Nanobody substitutions against an Imm33-like domain

The target is an Imm33-like domain-containing protein from Gammaproteobacteria.

Target sequence: MTKEQILLCEKYSTEYYGIDFDQKVGIALQTLESEPLHALRHVDEKGTSGWFIWGGEFKDDSEFFQSLCGVHLHKYCPHILKYLALKPGYRIMIDRKGFEDIWFDNELIS

Starting nanobody, numbered sequentially along the chain: EVQLVESGGGLVQAGGSLRLSCAASGSIFSNKRMGWYRQAPGKQRVVVASINYIGITRYSNSVKGRFTISRDNAKNTVYLQMNSLKPEDTAVYYCWLFLSAFLLYWGQGTQVTVSS

This is the structural model for those sequences.
């Protein structure tokens, strides 16, 4: 639990819903230099956090996302870490120019 | 099929204004989050603004206070009012929407050129 994660959950008036260090995210590692950076959280399941993270354009390809343990995220995508305590249903769209859009999408948890 | 058509670009002197429009075809865009990207020559595209279905807006820091995004759900149209334009605002401007959780769709773009 980090101070940035707590402040973000308070800003959006939602509960803190972290990930365990051994839970996995889906991440398109080859895309992370492309903008905007996207993330969304489906309902978590055993072993998975529900998070999917990518940059730029999504490609509907079975190998688009790789599985990564959350403990390794800081090496690949440190910018996303502060958002990862948002509960299932949240979506993020950010870039390096100060754009930040965070919203709840009920279709992710239906 | 969904189509997004941007218009309203052009050549303008620094300090000037332009209003971009994005007409969306299809029956259900009133409940979609929409926005604008821009892409300058040789650079990655960057988000300019977004607007949700009830009119809540977000802006990049570079355009806050100068640009205003708005929508008219009855016309399936999103607008970008650009004031106090600077040469660094020169780019192709694309409007976008999410078709699904992962799929972001955008149009062909409209060129904005701001001369000094």
């Amino acid at each position: 639990m980090t101070k940035e994660q707590i402040l973000l959950c308070e800003k959006y008036s939602t509960e803190y819903y972290g990930i365990d260090f051994d839970q996995k995210v889906g991440i398109a590692l080859q895309t992370l230099e492309s903008e905007p950076l996207h993330a969304l959280r489906h309902v978590d399941e055993k072993g998975t956090s529900g998070w999917f993270i990518w940059g730029g354009e999504f490609k509907d390809d079975s190998e688009f996302f790789q599985s990564l343990c959350g403990v390794h995220l800081h090496k690949y995508c440190p910018h996303i870490l502060k958002y990862l305590a948002l509960k299932p249903g949240y979506r993020i769209m950010i870039d390096r120019k100060g754009f930040e859009d965070i919203w709840f999408d009920n279709e992710l948890i239906s | 099929e969904v189509q997004l058509v941007e218009s309203g670009g052009g050549l303008v002197q620094a300090g000037g204004s332009l209003r971009l429009s994005c007409a969306a075809s299809g029956s259900i865009f009133s409940n979609k989050r929409m926005g604008w990207y821009r892409q300058a020559p040789g650079k990655q595209r960057v988000v300019v603004a977004s607007i949700n279905y009830i009119g809540i807006t977000r802006y990049s820091n570079s355009v806050k206070g100068r640009f205003t995004i708005s929508r008219d759900n009855a016309k399936n149209t999103v607008y970008l009012q650009m004031n106090s334009l600077k040469p660094e605002d020169t780019a192709v401007y694309y409007c976008w929407l999410f078709l699904s959780a992962f799929l972001l769709y955008w149009g062909q773009g409209t060129q904005v050129t701001v001369s000094s």

All structures and outcomes here come from computed predictions of the interface, not from measured affinities.

1. Q: Binder Arg33, in CDR1, forms a salt bridge with target Asp101 and lies against target Trp103, while binder Tyr59 grazes target Gly98 and Phe99. What do R33T and Y59N do? A: Predicted binding is weaker, so the starting design remains the parent. Thr33 hydrogen-bonds to Trp103 but misses Asp101, and Asn59 only brushes Phe99. Losing Asp101 may be the cost, though neither substitution is isolated.

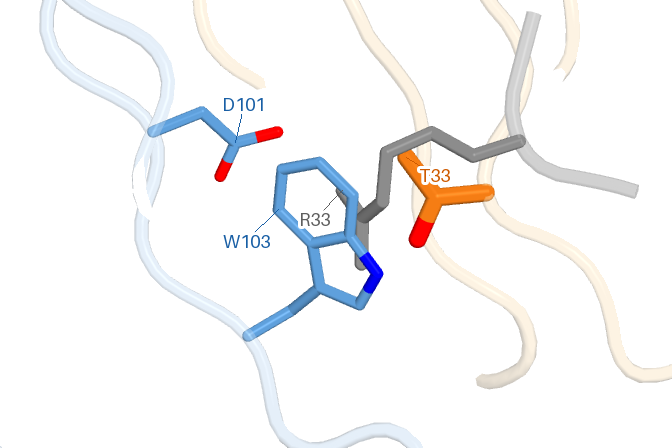
R33T beside target Asp101 and Trp103, with the old side chain gray, the new one orange and target residues blue. Only one of the repeated predictions is pictured each time, with dashes for its possible hydrogen bonds; the description keeps to bonds found in a majority of the models.

2. Q: Binder Arg58, in CDR2, rests on target Phe99 and Asp101. What if R58G accompanies R33H, which replaces the arginine contacting Asp101 and Trp103? A: Predicted binding is about the same, and the parent stays. His33 hydrogen-bonds to Asp101 and still meets Trp103, whereas Gly58 hardly reaches Phe99. The effects could be small or could cancel.

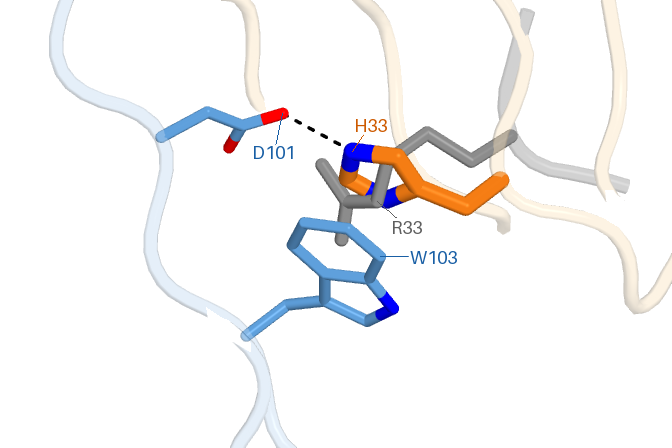
R33H with target Asp101 and Trp103.

3. Q: Binder Phe102, in CDR3, sits among target Leu40, Phe52, Trp54, Phe58 and Phe65. How does F102W fare with R33I, at the Asp101 salt bridge? A: The variant is predicted to bind far worse and is dropped. No reliable complex emerges, so its contacts are unknown. Isoleucine cannot hydrogen-bond through its side chain, and tryptophan may crowd the pocket.

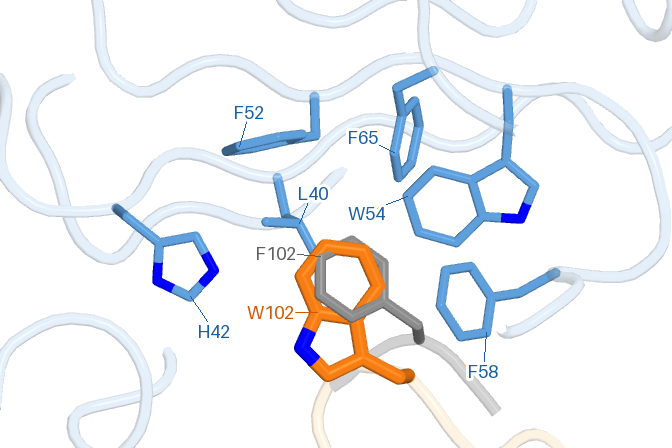
F102W with target Leu40, His42, Phe52, Trp54, Phe58 and Phe65.

4. Q: Binder Phe98, in CDR3, lies against target His38, Arg91 and Trp103. What follows from F98S? A: It is predicted to diminish binding, and the parent stands. Ser98 and the backbone of binder Ser100 gain hydrogen bonds to Arg91, but these apparently cannot replace the ring's broad contact.

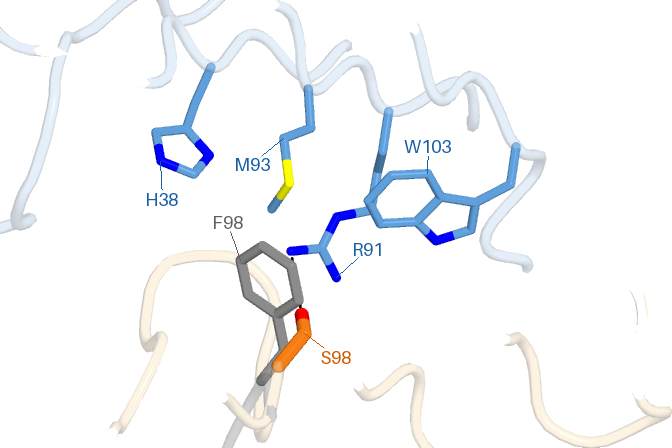
F98S with target His38, Arg91, Met93 and Trp103.

5. Q: What does R33H do alone, replacing the arginine that contacts target Asp101 and Trp103? A: Predicted binding is stronger, and this variant becomes the parent. His33 trades the salt bridge for a hydrogen bond and stays against Trp103, although binder Gln44 loses its hydrogen bonds to the target backbone. A compact polar ring seems to suit this spot. By inference, R58G offset that gain in variant 2.

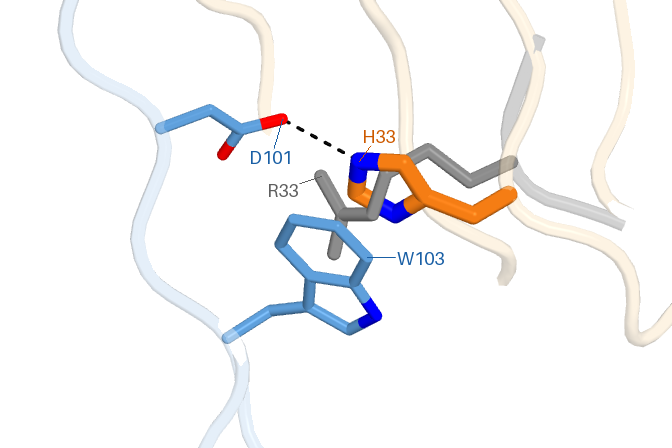
R33H with target Asp101 and Trp103.

6. Q: Binder Phe102 occupies the target's aromatic pocket, and binder Leu103 has no lasting target contact. What comes of F102Y with L103E? A: The variant is predicted to bind better, and both substitutions carry forward. Tyr102 keeps the pocket contacts and adds a hydrogen bond to target His42, while Glu103 stays clear of the target. The hydroxyl is the likelier cause, though this pair cannot establish that.

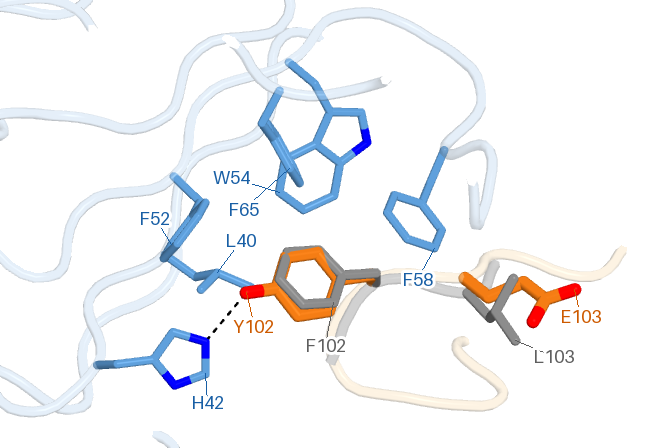
F102Y and L103E with target Leu40, His42, Phe52, Trp54, Phe58 and Phe65.

7. Q: In this parent, binder Arg58 rests on target Phe99 and forms a salt bridge with target Asp101, while binder Ser100 skims target Arg91. What about R58Y and S100N? A: Together they are predicted to diminish binding and are set aside. Tyr58 keeps both neighbors and hydrogen-bonds to the backbone of target Ile102, but the salt bridge goes, as does binder Ser60's contact with Phe99. Asn100 remains peripheral. Neither substitution can be singled out.

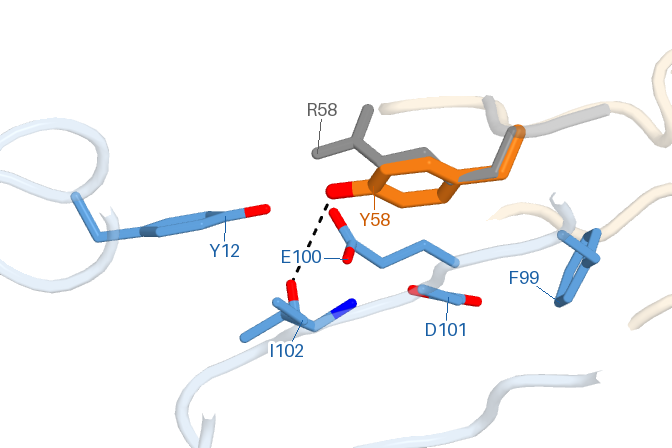
R58Y with target Tyr12, Phe99, Glu100, Asp101 and Ile102.

8. Q: Binder Ser50, in CDR2, hydrogen-bonds to target Asp101, and binder Tyr102, in the pocket, to target His42. What happens with S50Y and Y102F? A: Predicted binding is far weaker, leaving the parent in place. The complex cannot be modelled with confidence. Since earlier designs accommodate Phe102, the bulk of Tyr50 is the main suspect.

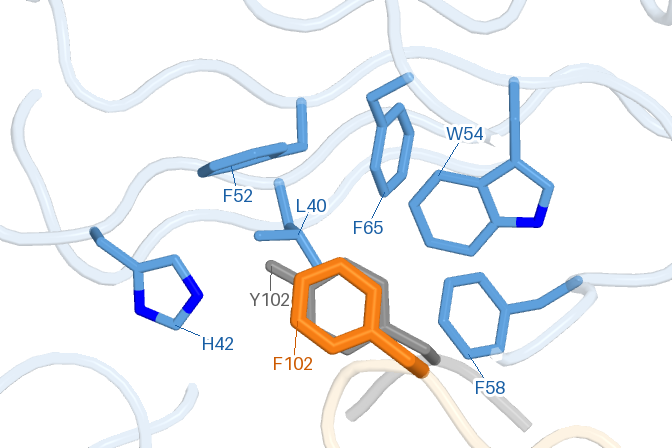
Y102F with target Leu40, His42, Phe52, Trp54, Phe58 and Phe65.

9. Q: Binder Phe98 now touches target His38, Met93 and Trp103, and the backbone of binder Ala101 hydrogen-bonds to target Arg91. How do F98S and A101Q fare? A: The variant is predicted to bind far worse and is discarded. Both new residues hydrogen-bond to Arg91, and Gln101 reaches target Leu108, but binder Arg58 loses its salt bridge. The missing ring probably contributes, as in variant 4; the share of Gln101 is unclear.

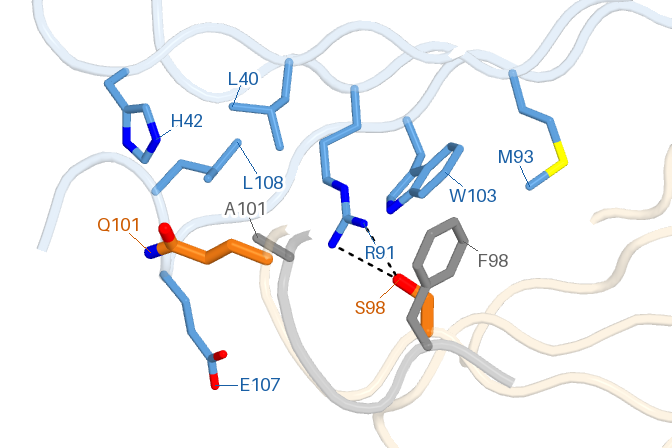
A101Q and F98S with target Leu40, His42, Arg91, Met93, Trp103, Glu107 and Leu108.

10. Q: Binder Ser100, in CDR3, only brushes target Arg91. What is the effect of S100P? A: Predicted binding is much weaker, so the parent stays. Pro100 makes no lasting contact, and losing so light a touch hardly explains the drop. Proline may force the loop into a less suitable shape.

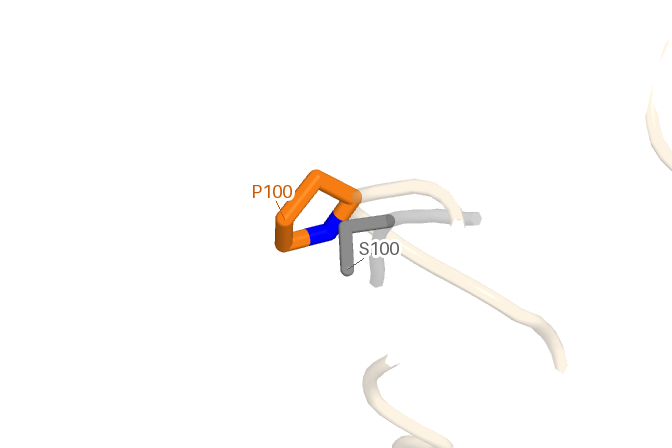
S100P, with no target residue near enough to be drawn.

11. Q: Binder Arg58 contacts target Phe99 and Asp101, and binder Ser100 grazes target Arg91. What do R58P and S100T do? A: The pair is predicted to boost binding and defines the new parent. Pro58 keeps both neighbors without a salt bridge, and Thr100 stays peripheral. Binder Ser60 leaves Phe99 and, along with binder Asn61, hydrogen-bonds to the backbone of target Lys97. Proline may help position this stretch, but the credit cannot be divided.

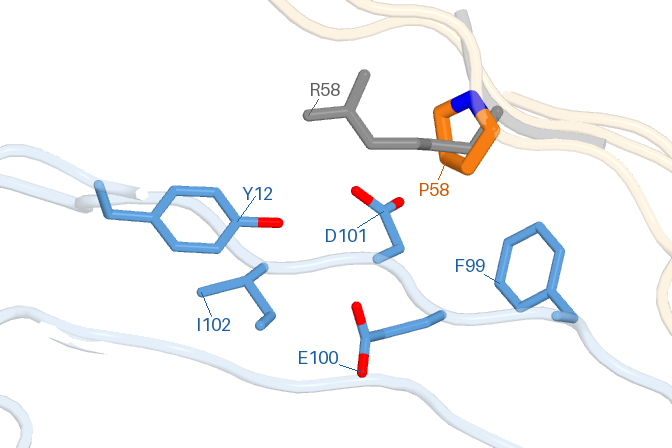
R58P with target Tyr12, Phe99, Glu100, Asp101 and Ile102.

12. Q: In CDR2, binder Tyr53 skims target Phe104, and binder Tyr59 skims target Gly98 and Phe99. What follows from Y53W and Y59F? A: Predicted binding is essentially unchanged, and the parent is retained. Trp53 meets target Trp103, while Phe59 remains marginal. These edge positions seem to tolerate this exchange of rings.

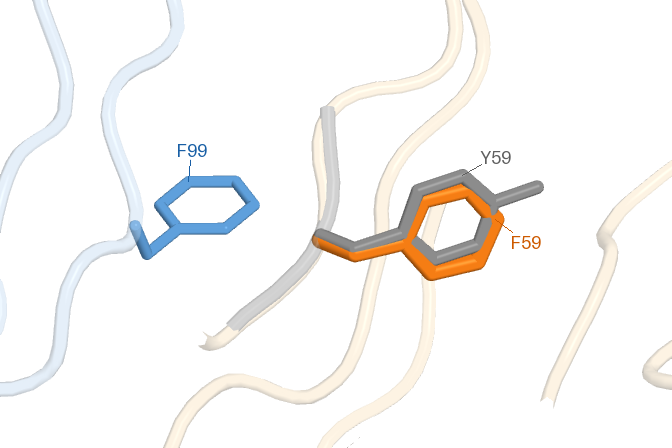
Y59F with target Phe99.

13. Q: Binder Ser50 touches target Phe99 and hydrogen-bonds to target Asp101. How does S50L fare? A: It is predicted to diminish binding sharply and is dropped. Leu50 touches both residues but loses the hydrogen bond, and binder Val46 and Val47 lose contact with target Lys97 and Pro36, respectively. The site appears to need a small polar side chain, consistent with variant 8.

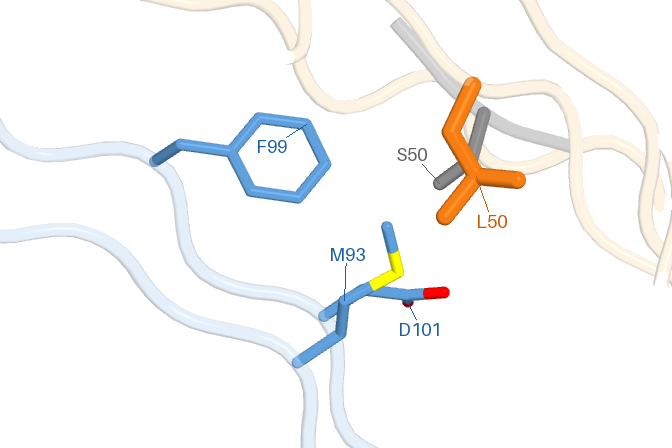
S50L with target Met93, Phe99 and Asp101.

14. Q: Binder Tyr102 nestles among target Leu40, Trp54, Phe58 and Phe65 and hydrogen-bonds to target His42. What does Y102W do? A: The variant is predicted to bind far worse, so the parent stands. Trp102 also reaches target Phe52 but loses the hydrogen bond, and binder Tyr37, Ser50 and Ser60 each give up contact. The larger ring may shift the whole nanobody.

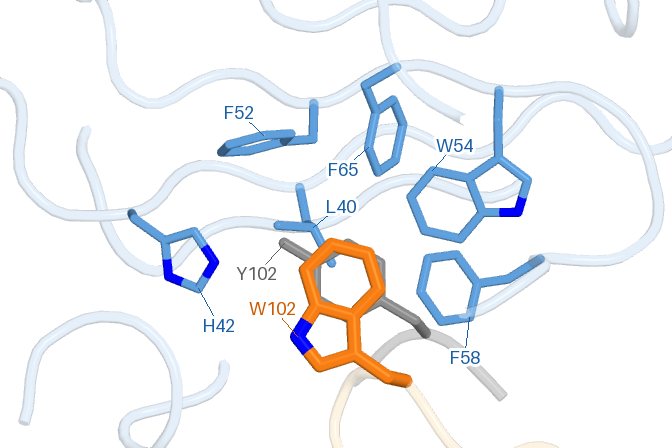
Y102W with target Leu40, His42, Phe52, Trp54, Phe58 and Phe65.

15. Q: Binder Pro58 rests on target Phe99 and Asp101, and binder Phe98 on target His38, Arg91 and Trp103. What comes of P58R with F98W? A: Predicted binding is about level with the parent, which stays. Both new residues keep those neighbors, and Trp98 adds target Trp54, but binder Ser60 and Asn61 lose their hydrogen bonds to target Lys97. Gain and loss may balance.

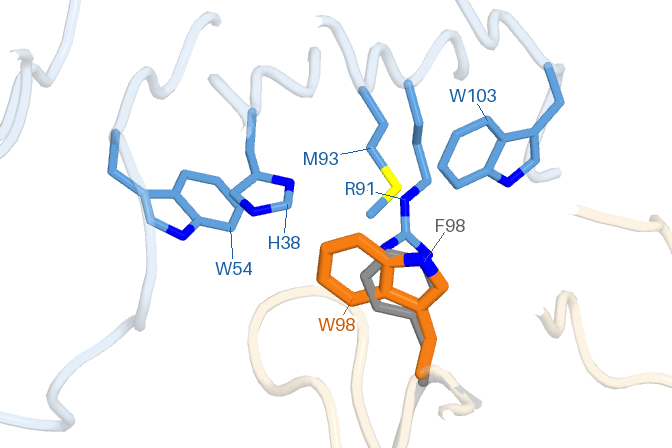
F98W with target His38, Trp54, Arg91, Met93 and Trp103.

16. Q: Binder Tyr102 fills the pocket and hydrogen-bonds to target His42. What does Y102F do alone? A: Predicted binding is weaker, and tyrosine is kept. Phe102 still fills the pocket, but the His42 bond disappears, as does binder Ser60's bond to target Lys97. This isolates the hydroxyl and supports its role in variant 6.

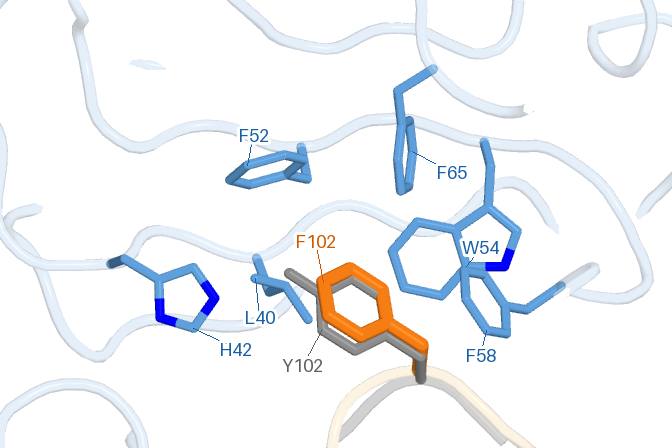
Y102F with target Leu40, His42, Phe52, Trp54, Phe58 and Phe65.

17. Q: Binder Tyr53 grazes target Phe104, and binder Pro58 lies against target Phe99 and Asp101. What about Y53F and P58L? A: The variant is predicted to bind worse and is set aside. Phe53 has no lasting contact. Leu58 keeps proline's neighbors, yet binder Ser60 and Asn61 lose their bonds to target Lys97. Proline may support those bonds, though Y53F could also matter.

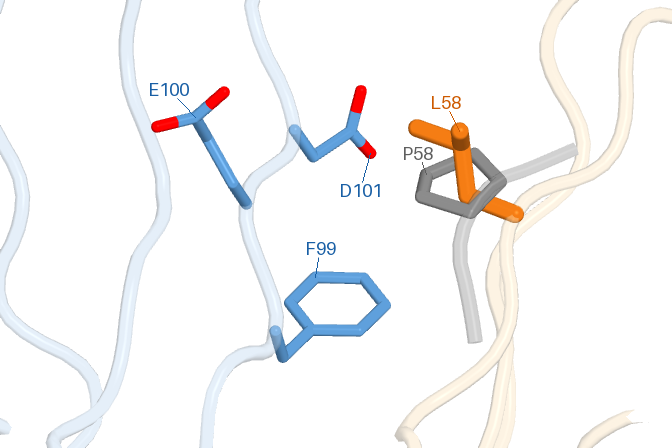
P58L with target Phe99, Glu100 and Asp101.

The best design is variant 11, carrying R33H, R58P, S100T, F102Y and L103E. Its interface is modelled with confidence, and it is predicted to bind far better than the start.

Final sequence: EVQLVESGGGLVQAGGSLRLSCAASGSIFSNKHMGWYRQAPGKQRVVVASINYIGITPYSNSVKGRFTISRDNAKNTVYLQMNSLKPEDTAVYYCWLFLTAYELYWGQGTQVTVSS

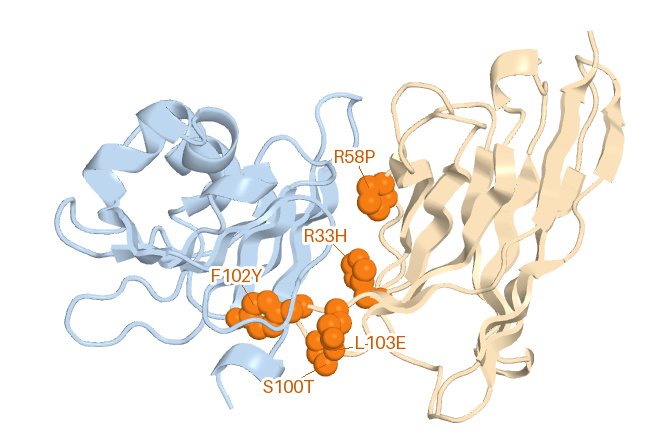
The final complex, with the target pale blue, the binder pale orange and side chains that differ from the start as orange spheres.

Against this target, the predictions favor tyrosine at binder position 102, filling the aromatic pocket and hydrogen-bonding to target His42, and an aromatic ring at 98 against target His38, Arg91 and Trp103. Around target Asp101, they favor hydrogen bonds from histidine at 33 and a small serine at 50; a salt bridge there is not required. Proline at 58, tested with threonine at 100, accompanies favorable-looking hydrogen bonds from binder Ser60 and Asn61 to the backbone of target Lys97. The predictions argue against bulk at 50, serine at 98, proline at 100 and tryptophan at 102.